# Reading a nanobody's interface with a DUF433 protein

The starting design is a 123-residue nanobody whose three CDR loops meet a bacterial DUF433 domain-containing protein. All structures and outcomes here are computed, and none has been tested experimentally.

Target sequence: MTAYSNIIKINPNKRFGKPCIRETRITVYDVLKYLASGMQIEQIIDDFPELTKEDISACLAFAADREHKLQYA

Starting nanobody: QVQLQESGGGLVQAGGSLRLSCAASGQLFNVLSMGWFRQAPGKEREFVALIELIMDRTYYADSVQGRFTISRDNAETTVYLQMNSLKPEDTAVYYCAASKRARRRSESAYPYWGQGTQVTVSS

Residues are numbered sequentially along each chain, not by an antibody scheme, and mutations are always in the binder.

In CDR1, the binder's Leu32 rests against target Tyr34, Ser37 and Met39. In CDR2, Glu52 hydrogen-bonds to target Tyr34, Ile54 lies on target Asp30, Lys33 and Tyr34, and Met55 reaches target Ile26, Asp30 and Phe48. CDR3 sets Arg101, Ala102, Arg103 and Arg104 against a largely acidic patch that includes target Asp47, Phe48 and Glu50.

## CDR2 and CDR1 near target Tyr34 and Ser37

Claim: the E52D variant and the starting design are predicted to bind about equally. True or false?

Result: False; the variant is predicted to bind far better and becomes the best design so far. Asp52, one methylene shorter than glutamate, keeps the hydrogen bond to target Tyr34 but stops packing against it. Binder Leu32 also leaves that tyrosine, and binder Arg103 loses a hydrogen bond to the backbone of target Asp47. These losses do not explain the gain, though the shorter acid may fit the space more comfortably.

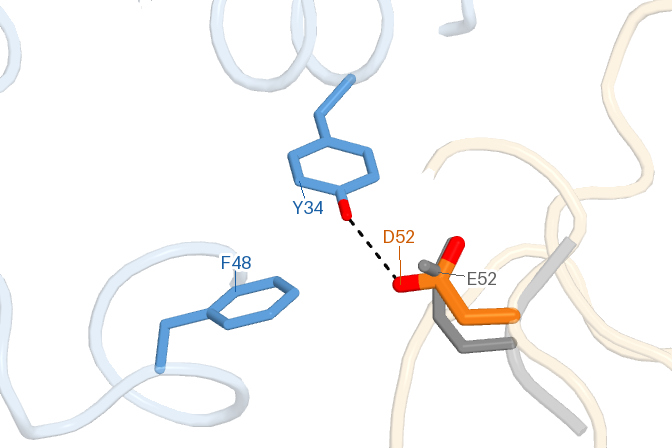
E52D beside target Tyr34 and Phe48, with the old side chain gray, the new one orange and target residues blue. Dashes in these pictures mark polar contacts in a single prediction; the text counts only contacts that most of the models share.

Does adding L32V gain or lose predicted affinity?

Result: It gains affinity in the model, and Val32 joins Asp52 in the best design so far. Leucine was touching target Ser37 and Met39; valine touches Tyr34 and Met39. Binder Asp52 now packs against Tyr34 too, while binder Arg104 loses its packing on target Asp47. The compact side chain probably lets the binder settle around the aromatic ring.

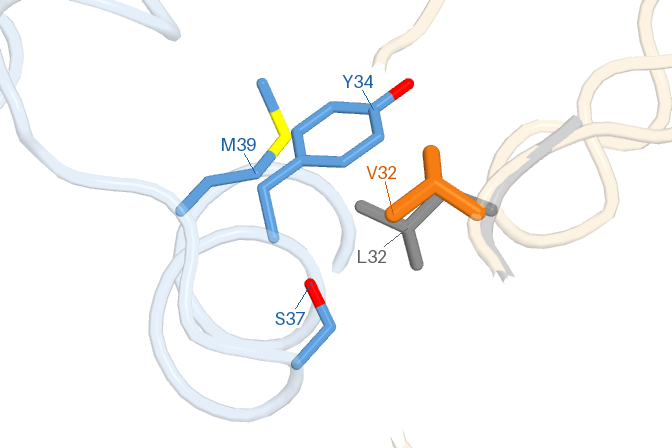
L32V with target Tyr34, Ser37 and Met39.

What is your best estimate: does F29S strengthen, weaken or preserve binding?

Result: It preserves binding, by this prediction, and is not adopted. Phenylalanine and serine both only graze target Ser37, so the ring appears to add little.

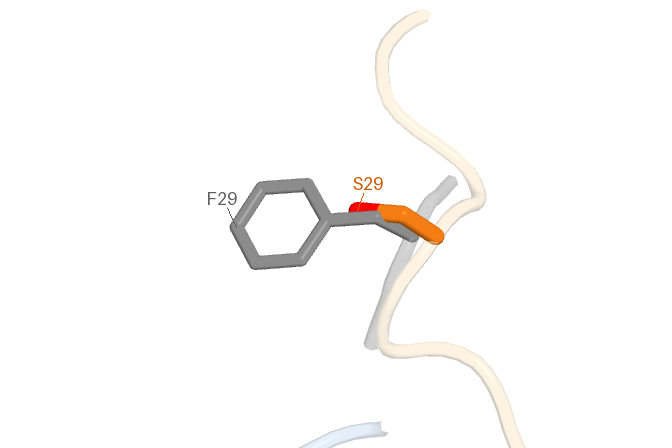
F29S, with no target residue near enough to draw.

## The basic side chains of CDR3 and the CDR1 loop

Is the R104K variant expected to hold the target as well as the best design so far?

Result: Yes, about as well in the model, and Arg104 stays. Lysine keeps arginine's salt bridge to target Asp47 and adds one to Asp46. Either positive side chain seems to suit this acidic helix, and the extra bridge brings no clear benefit.

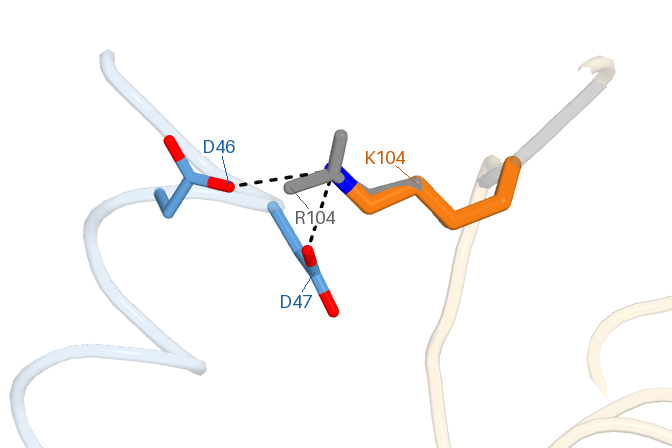
R104K facing target Asp46 and Asp47.

If we swap in N30S, does the modelled hold change?

Result: Not really, so the binder keeps Asn30. Both small polar side chains merely brush target Ser37, leaving little to gain or lose.

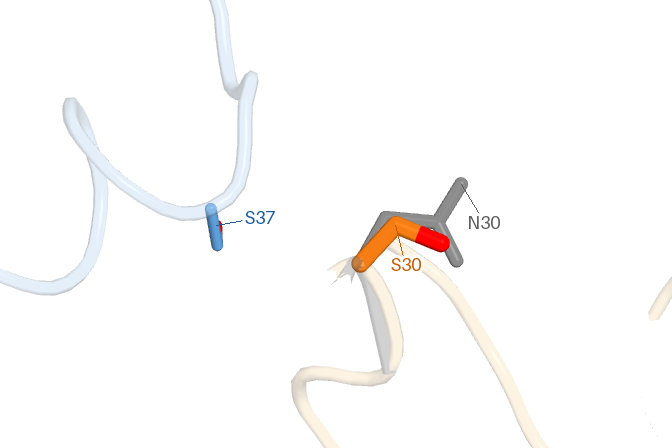
N30S near target Ser37.

Claim: R104Y leaves predicted binding about equal to that of the best design so far. True or false?

Result: False; predicted binding is far worse, and the mutation is dropped. Tyrosine gives up the salt bridge and scarcely reaches target Asp47. New packing between binder Ala102 and that aspartate does not compensate. Since lysine is tolerated here, positive charge is probably what matters.

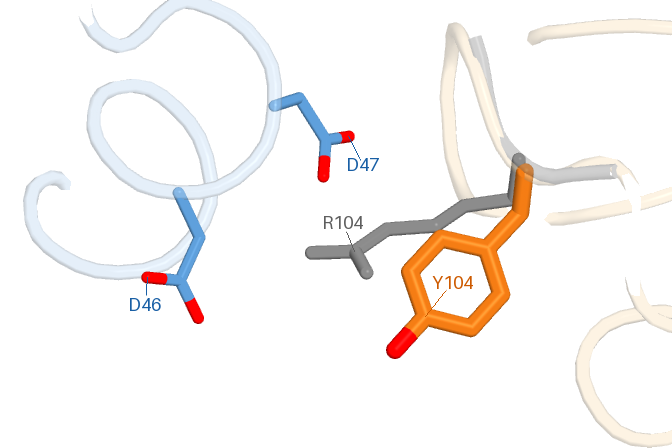
R104Y facing target Asp46 and Asp47.

Does the K100L variant gain or lose computed affinity?

Result: Neither; computed affinity is about unchanged, and Lys100 remains. Lysine and leucine each make only glancing contact with target Met39, although binder Asn30 picks up a hydrogen bond to the backbone of target Ser37. This CDR3 charge has no acidic partner on the target, which may make it dispensable.

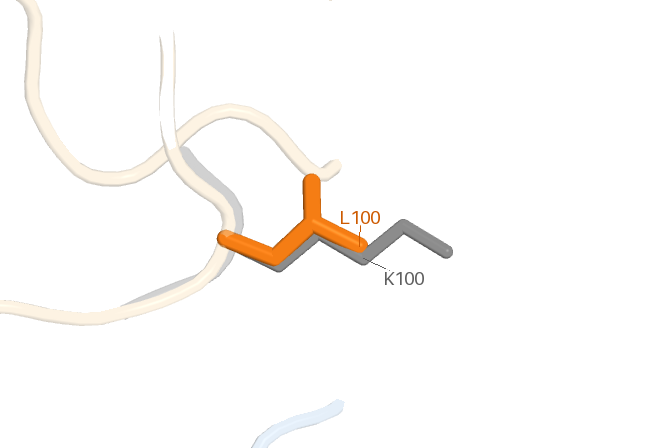
K100L, with no target residue close enough to show.

Would you estimate that R101S strengthens, weakens or preserves binding?

Result: It greatly weakens predicted binding and is set aside. Arginine lies along target Gln43 and Asp47 and forms a salt bridge with the latter, whereas serine only skims them and Met39. Binder Met55, Ala102 and Arg103 gain contacts, but these apparently cannot replace arginine's reach and charge.

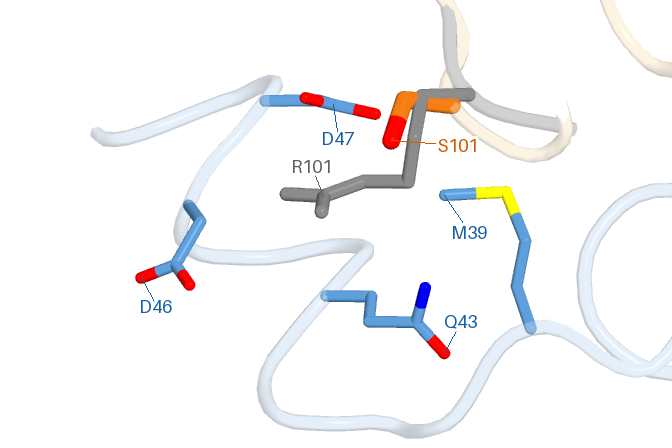
R101S with target Met39, Gln43, Asp46 and Asp47.

Does the V32G variant still hold the target as well in the model?

Result: No, its predicted hold is far weaker, so Val32 stays. Glycine has no side chain to cover target Tyr34 and Met39 and makes no lasting contact. Binder Met55 gains packing on Tyr34, and binder Arg104 a hydrogen bond to the backbone of target Asp46, but the lost hydrophobic contact probably counts for more.

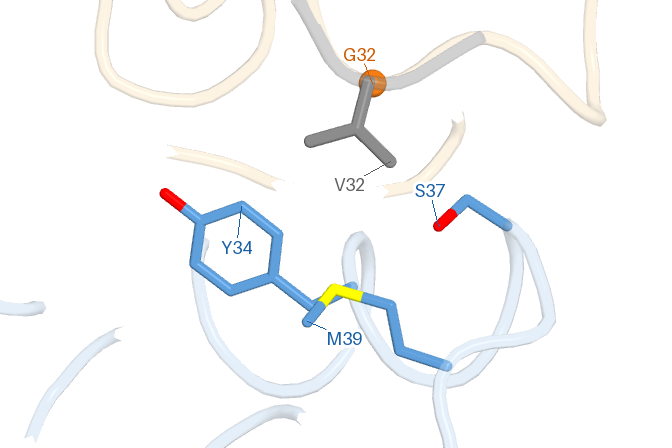
V32G with target Tyr34, Ser37 and Met39.

With F29N swapped in, is the binder expected to hold on any differently?

Result: Not really; the prediction is much as before, and Phe29 is retained. Asparagine, like phenylalanine and serine, hardly meets target Ser37. The interface seems indifferent to these changes in size and polarity.

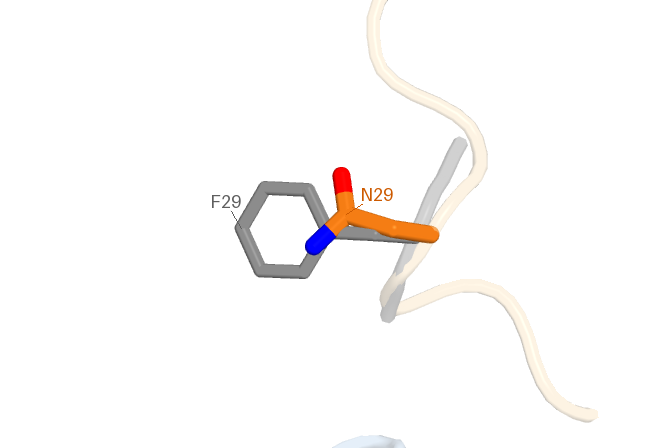
F29N, with no target residue within drawing range.

Claim: the R103Y variant and the best design so far have about equal predicted affinity. True or false?

Result: False; the variant is predicted to bind worse and is not kept. Arginine both leans on target Phe48 and pairs with Glu50. Tyrosine preserves the packing but cannot form the salt bridge, a likely cause of the decline even though binder Met55 gains contact with target Tyr34.

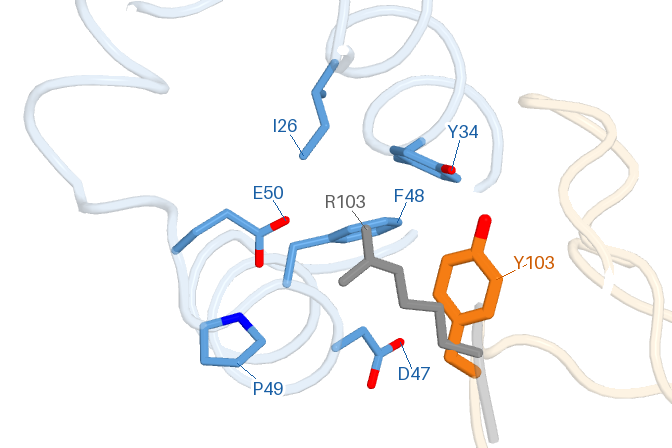
R103Y among target residues including Asp47, Phe48, Pro49 and Glu50.

Does R103M gain or lose modelled affinity?

Result: It loses affinity in the model, and Arg103 stays. Methionine also packs on target Phe48 without pairing with Glu50, and binder Met55 again picks up target Tyr34. A flexible chain and a ring give similar outcomes, which points to the missing charge more than to shape.

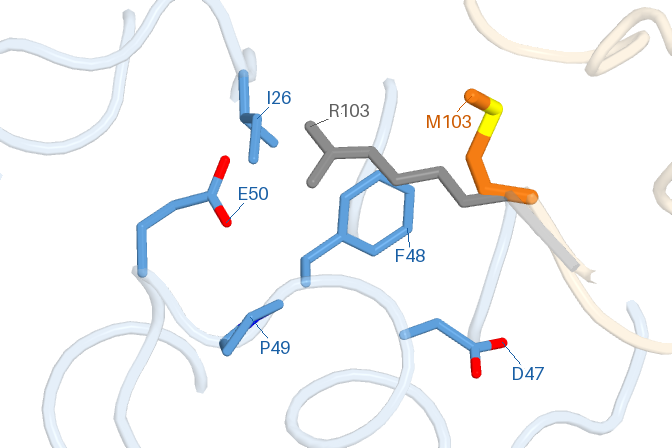
R103M among target residues including Asp47, Phe48, Pro49 and Glu50.

## CDR2 and the loops beside it

By your estimate, does R57S strengthen, weaken or preserve binding?

Result: It strengthens predicted binding, so Ser57 joins Asp52 and Val32 in the best design so far. Neither arginine nor serine at this CDR2 position is in stable contact with the target, and the contacts leave the gain unexplained. An indirect effect on loop shape or charge is possible.

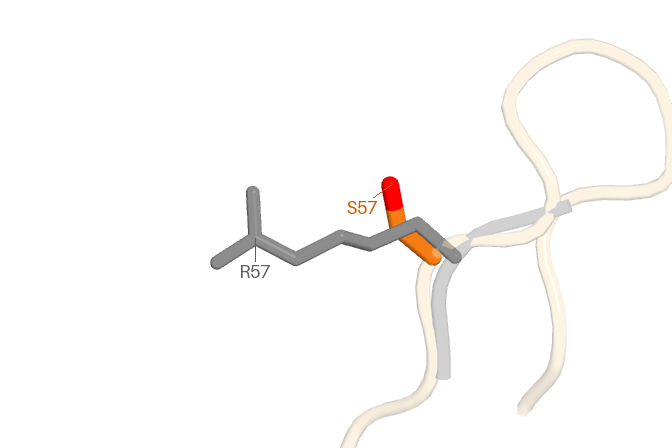
R57S, with no target residue near enough to appear.

Is the V32L variant predicted to hold on as well as this updated design?

Result: No, its modelled hold is weaker, and valine is kept. Leucine again touches target Ser37 and Met39 in place of Tyr34 and Met39, and added packing by binder Ala102, Arg103 and Arg104 does not make up for it. With glycine too small and leucine apparently too long, valine looks the closest fit of the three.

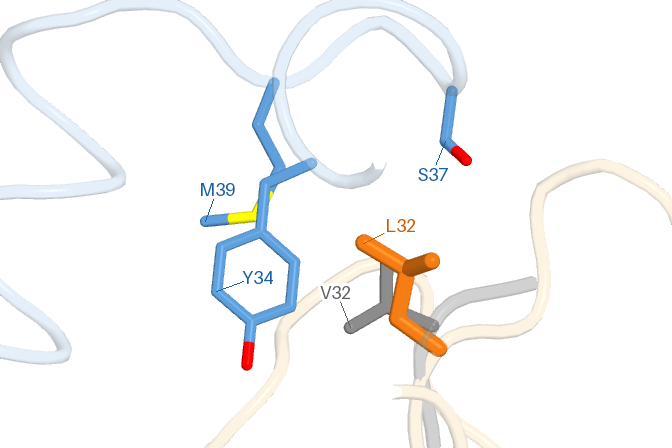
V32L with target Tyr34, Ser37 and Met39.

If we swap in I54Y, does the computed hold change?

Result: Yes, the predicted hold loosens, and Ile54 remains. Isoleucine spans target Asp30, Lys33 and Tyr34 along a helix. Tyrosine keeps the last two but trades Asp30 for Ser37, while binder Val32 loses target Met39. The larger ring may disturb the neighbouring packing.

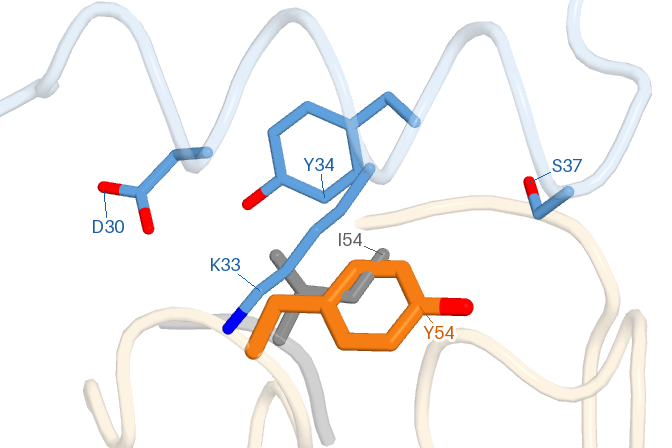
I54Y against target Asp30, Lys33, Tyr34 and Ser37.

Claim: A102Y and the best design so far bind about equally in the model. True or false?

Result: False; the variant is predicted to bind far worse and is discarded. Alanine sits against target Phe48 while its backbone hydrogen-bonds to Asp47. With tyrosine, no reliable binding position emerges, so its contacts cannot be read. Such a close approach probably leaves no room for a ring.

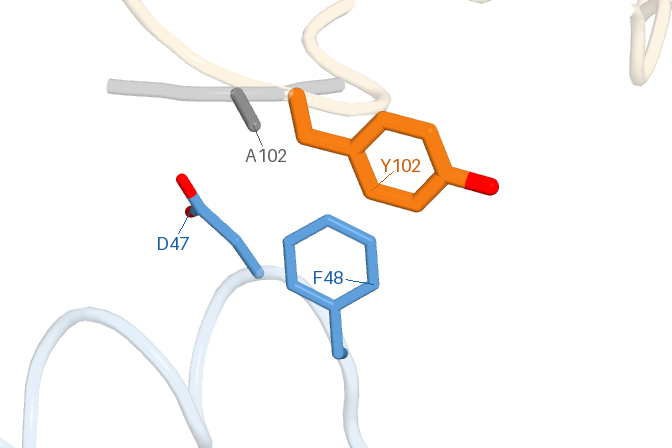
A102Y with target Asp47 and Phe48.

With Ser57 now present, does R101S gain or lose predicted affinity?

Result: It loses a great deal of predicted affinity, as before, and Arg101 stays. The packing on target Gln43 and Asp47 and the salt bridge disappear, leaving serine just brushing Met39 and Asp47. Extra contacts from binder Ala102 and Arg104 do not offset this, which supports a need for the long, charged side chain.

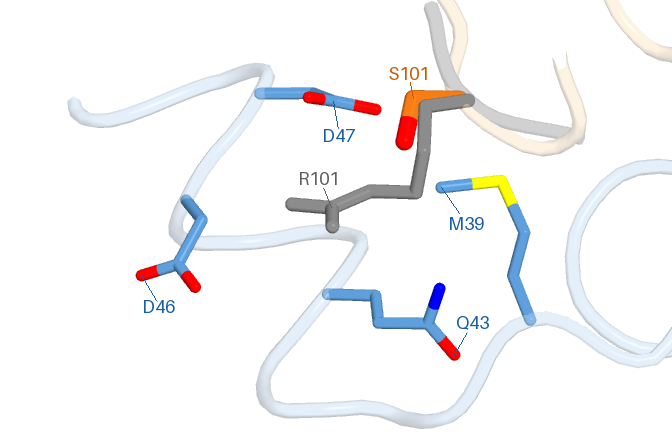
R101S in the Ser57 design, with target Met39, Gln43, Asp46 and Asp47.

What would you estimate for D52Y: stronger, weaker or preserved binding?

Result: Far weaker, by this prediction, so Asp52 is retained. Aspartate both hydrogen-bonds to target Tyr34 and packs against it, while the tyrosine variant cannot be placed on the target with confidence. Crowding is a plausible reason, given that even glutamate fares much worse than aspartate.

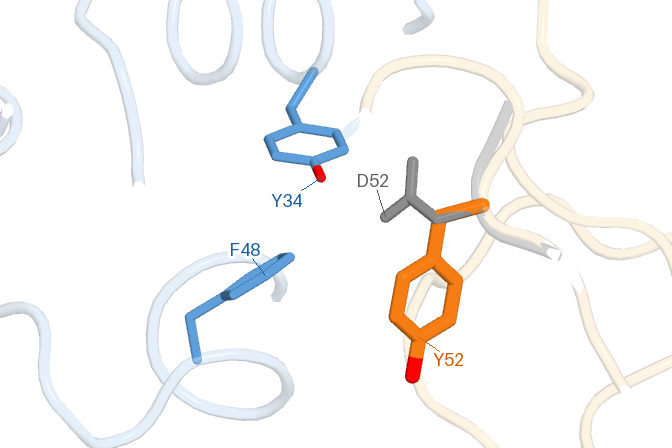
D52Y laid onto the earlier design's pose, with target Tyr34 and Phe48.

## The whole interface

The best design overall carries L32V, E52D and R57S. It is predicted to bind far better than the starting nanobody, and its interface is modelled with confidence.

Final nanobody: QVQLQESGGGLVQAGGSLRLSCAASGQLFNVVSMGWFRQAPGKEREFVALIDLIMDSTYYADSVQGRFTISRDNAETTVYLQMNSLKPEDTAVYYCAASKRARRRSESAYPYWGQGTQVTVSS

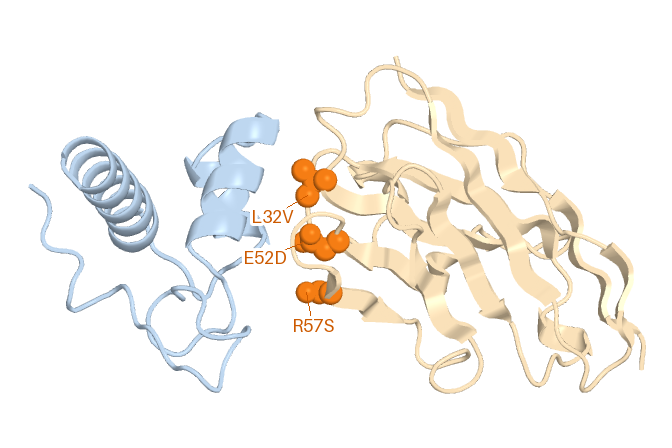
The final complex, with the target pale blue, the binder pale orange and the side chains that differ from the start shown as orange spheres.

## What this target wants

Around target Tyr34, the predictions favor compact side chains on the binder: valine at 32, a short hydrogen-bonding aspartate at 52 and isoleucine at 54. Binder Met55 extends this surface to target Ile26, Asp30 and Phe48, though no alternative is tested there.

Against the acidic patch, they favor positive charge in CDR3: arginine at 101 and arginine or lysine at 104 for target Asp47, and arginine at 103 for target Phe48 and Glu50. Between them, a small alanine at 102 appears to let the backbone come close.

Away from the main contacts, binder positions 29, 30 and 100 tolerate the mutations tried, and serine is favored over arginine at 57 for reasons that remain unclear. The predictions argue against tyrosine at 52, 54 or 102, glycine or leucine at 32, and uncharged replacements at 101, 103 or 104.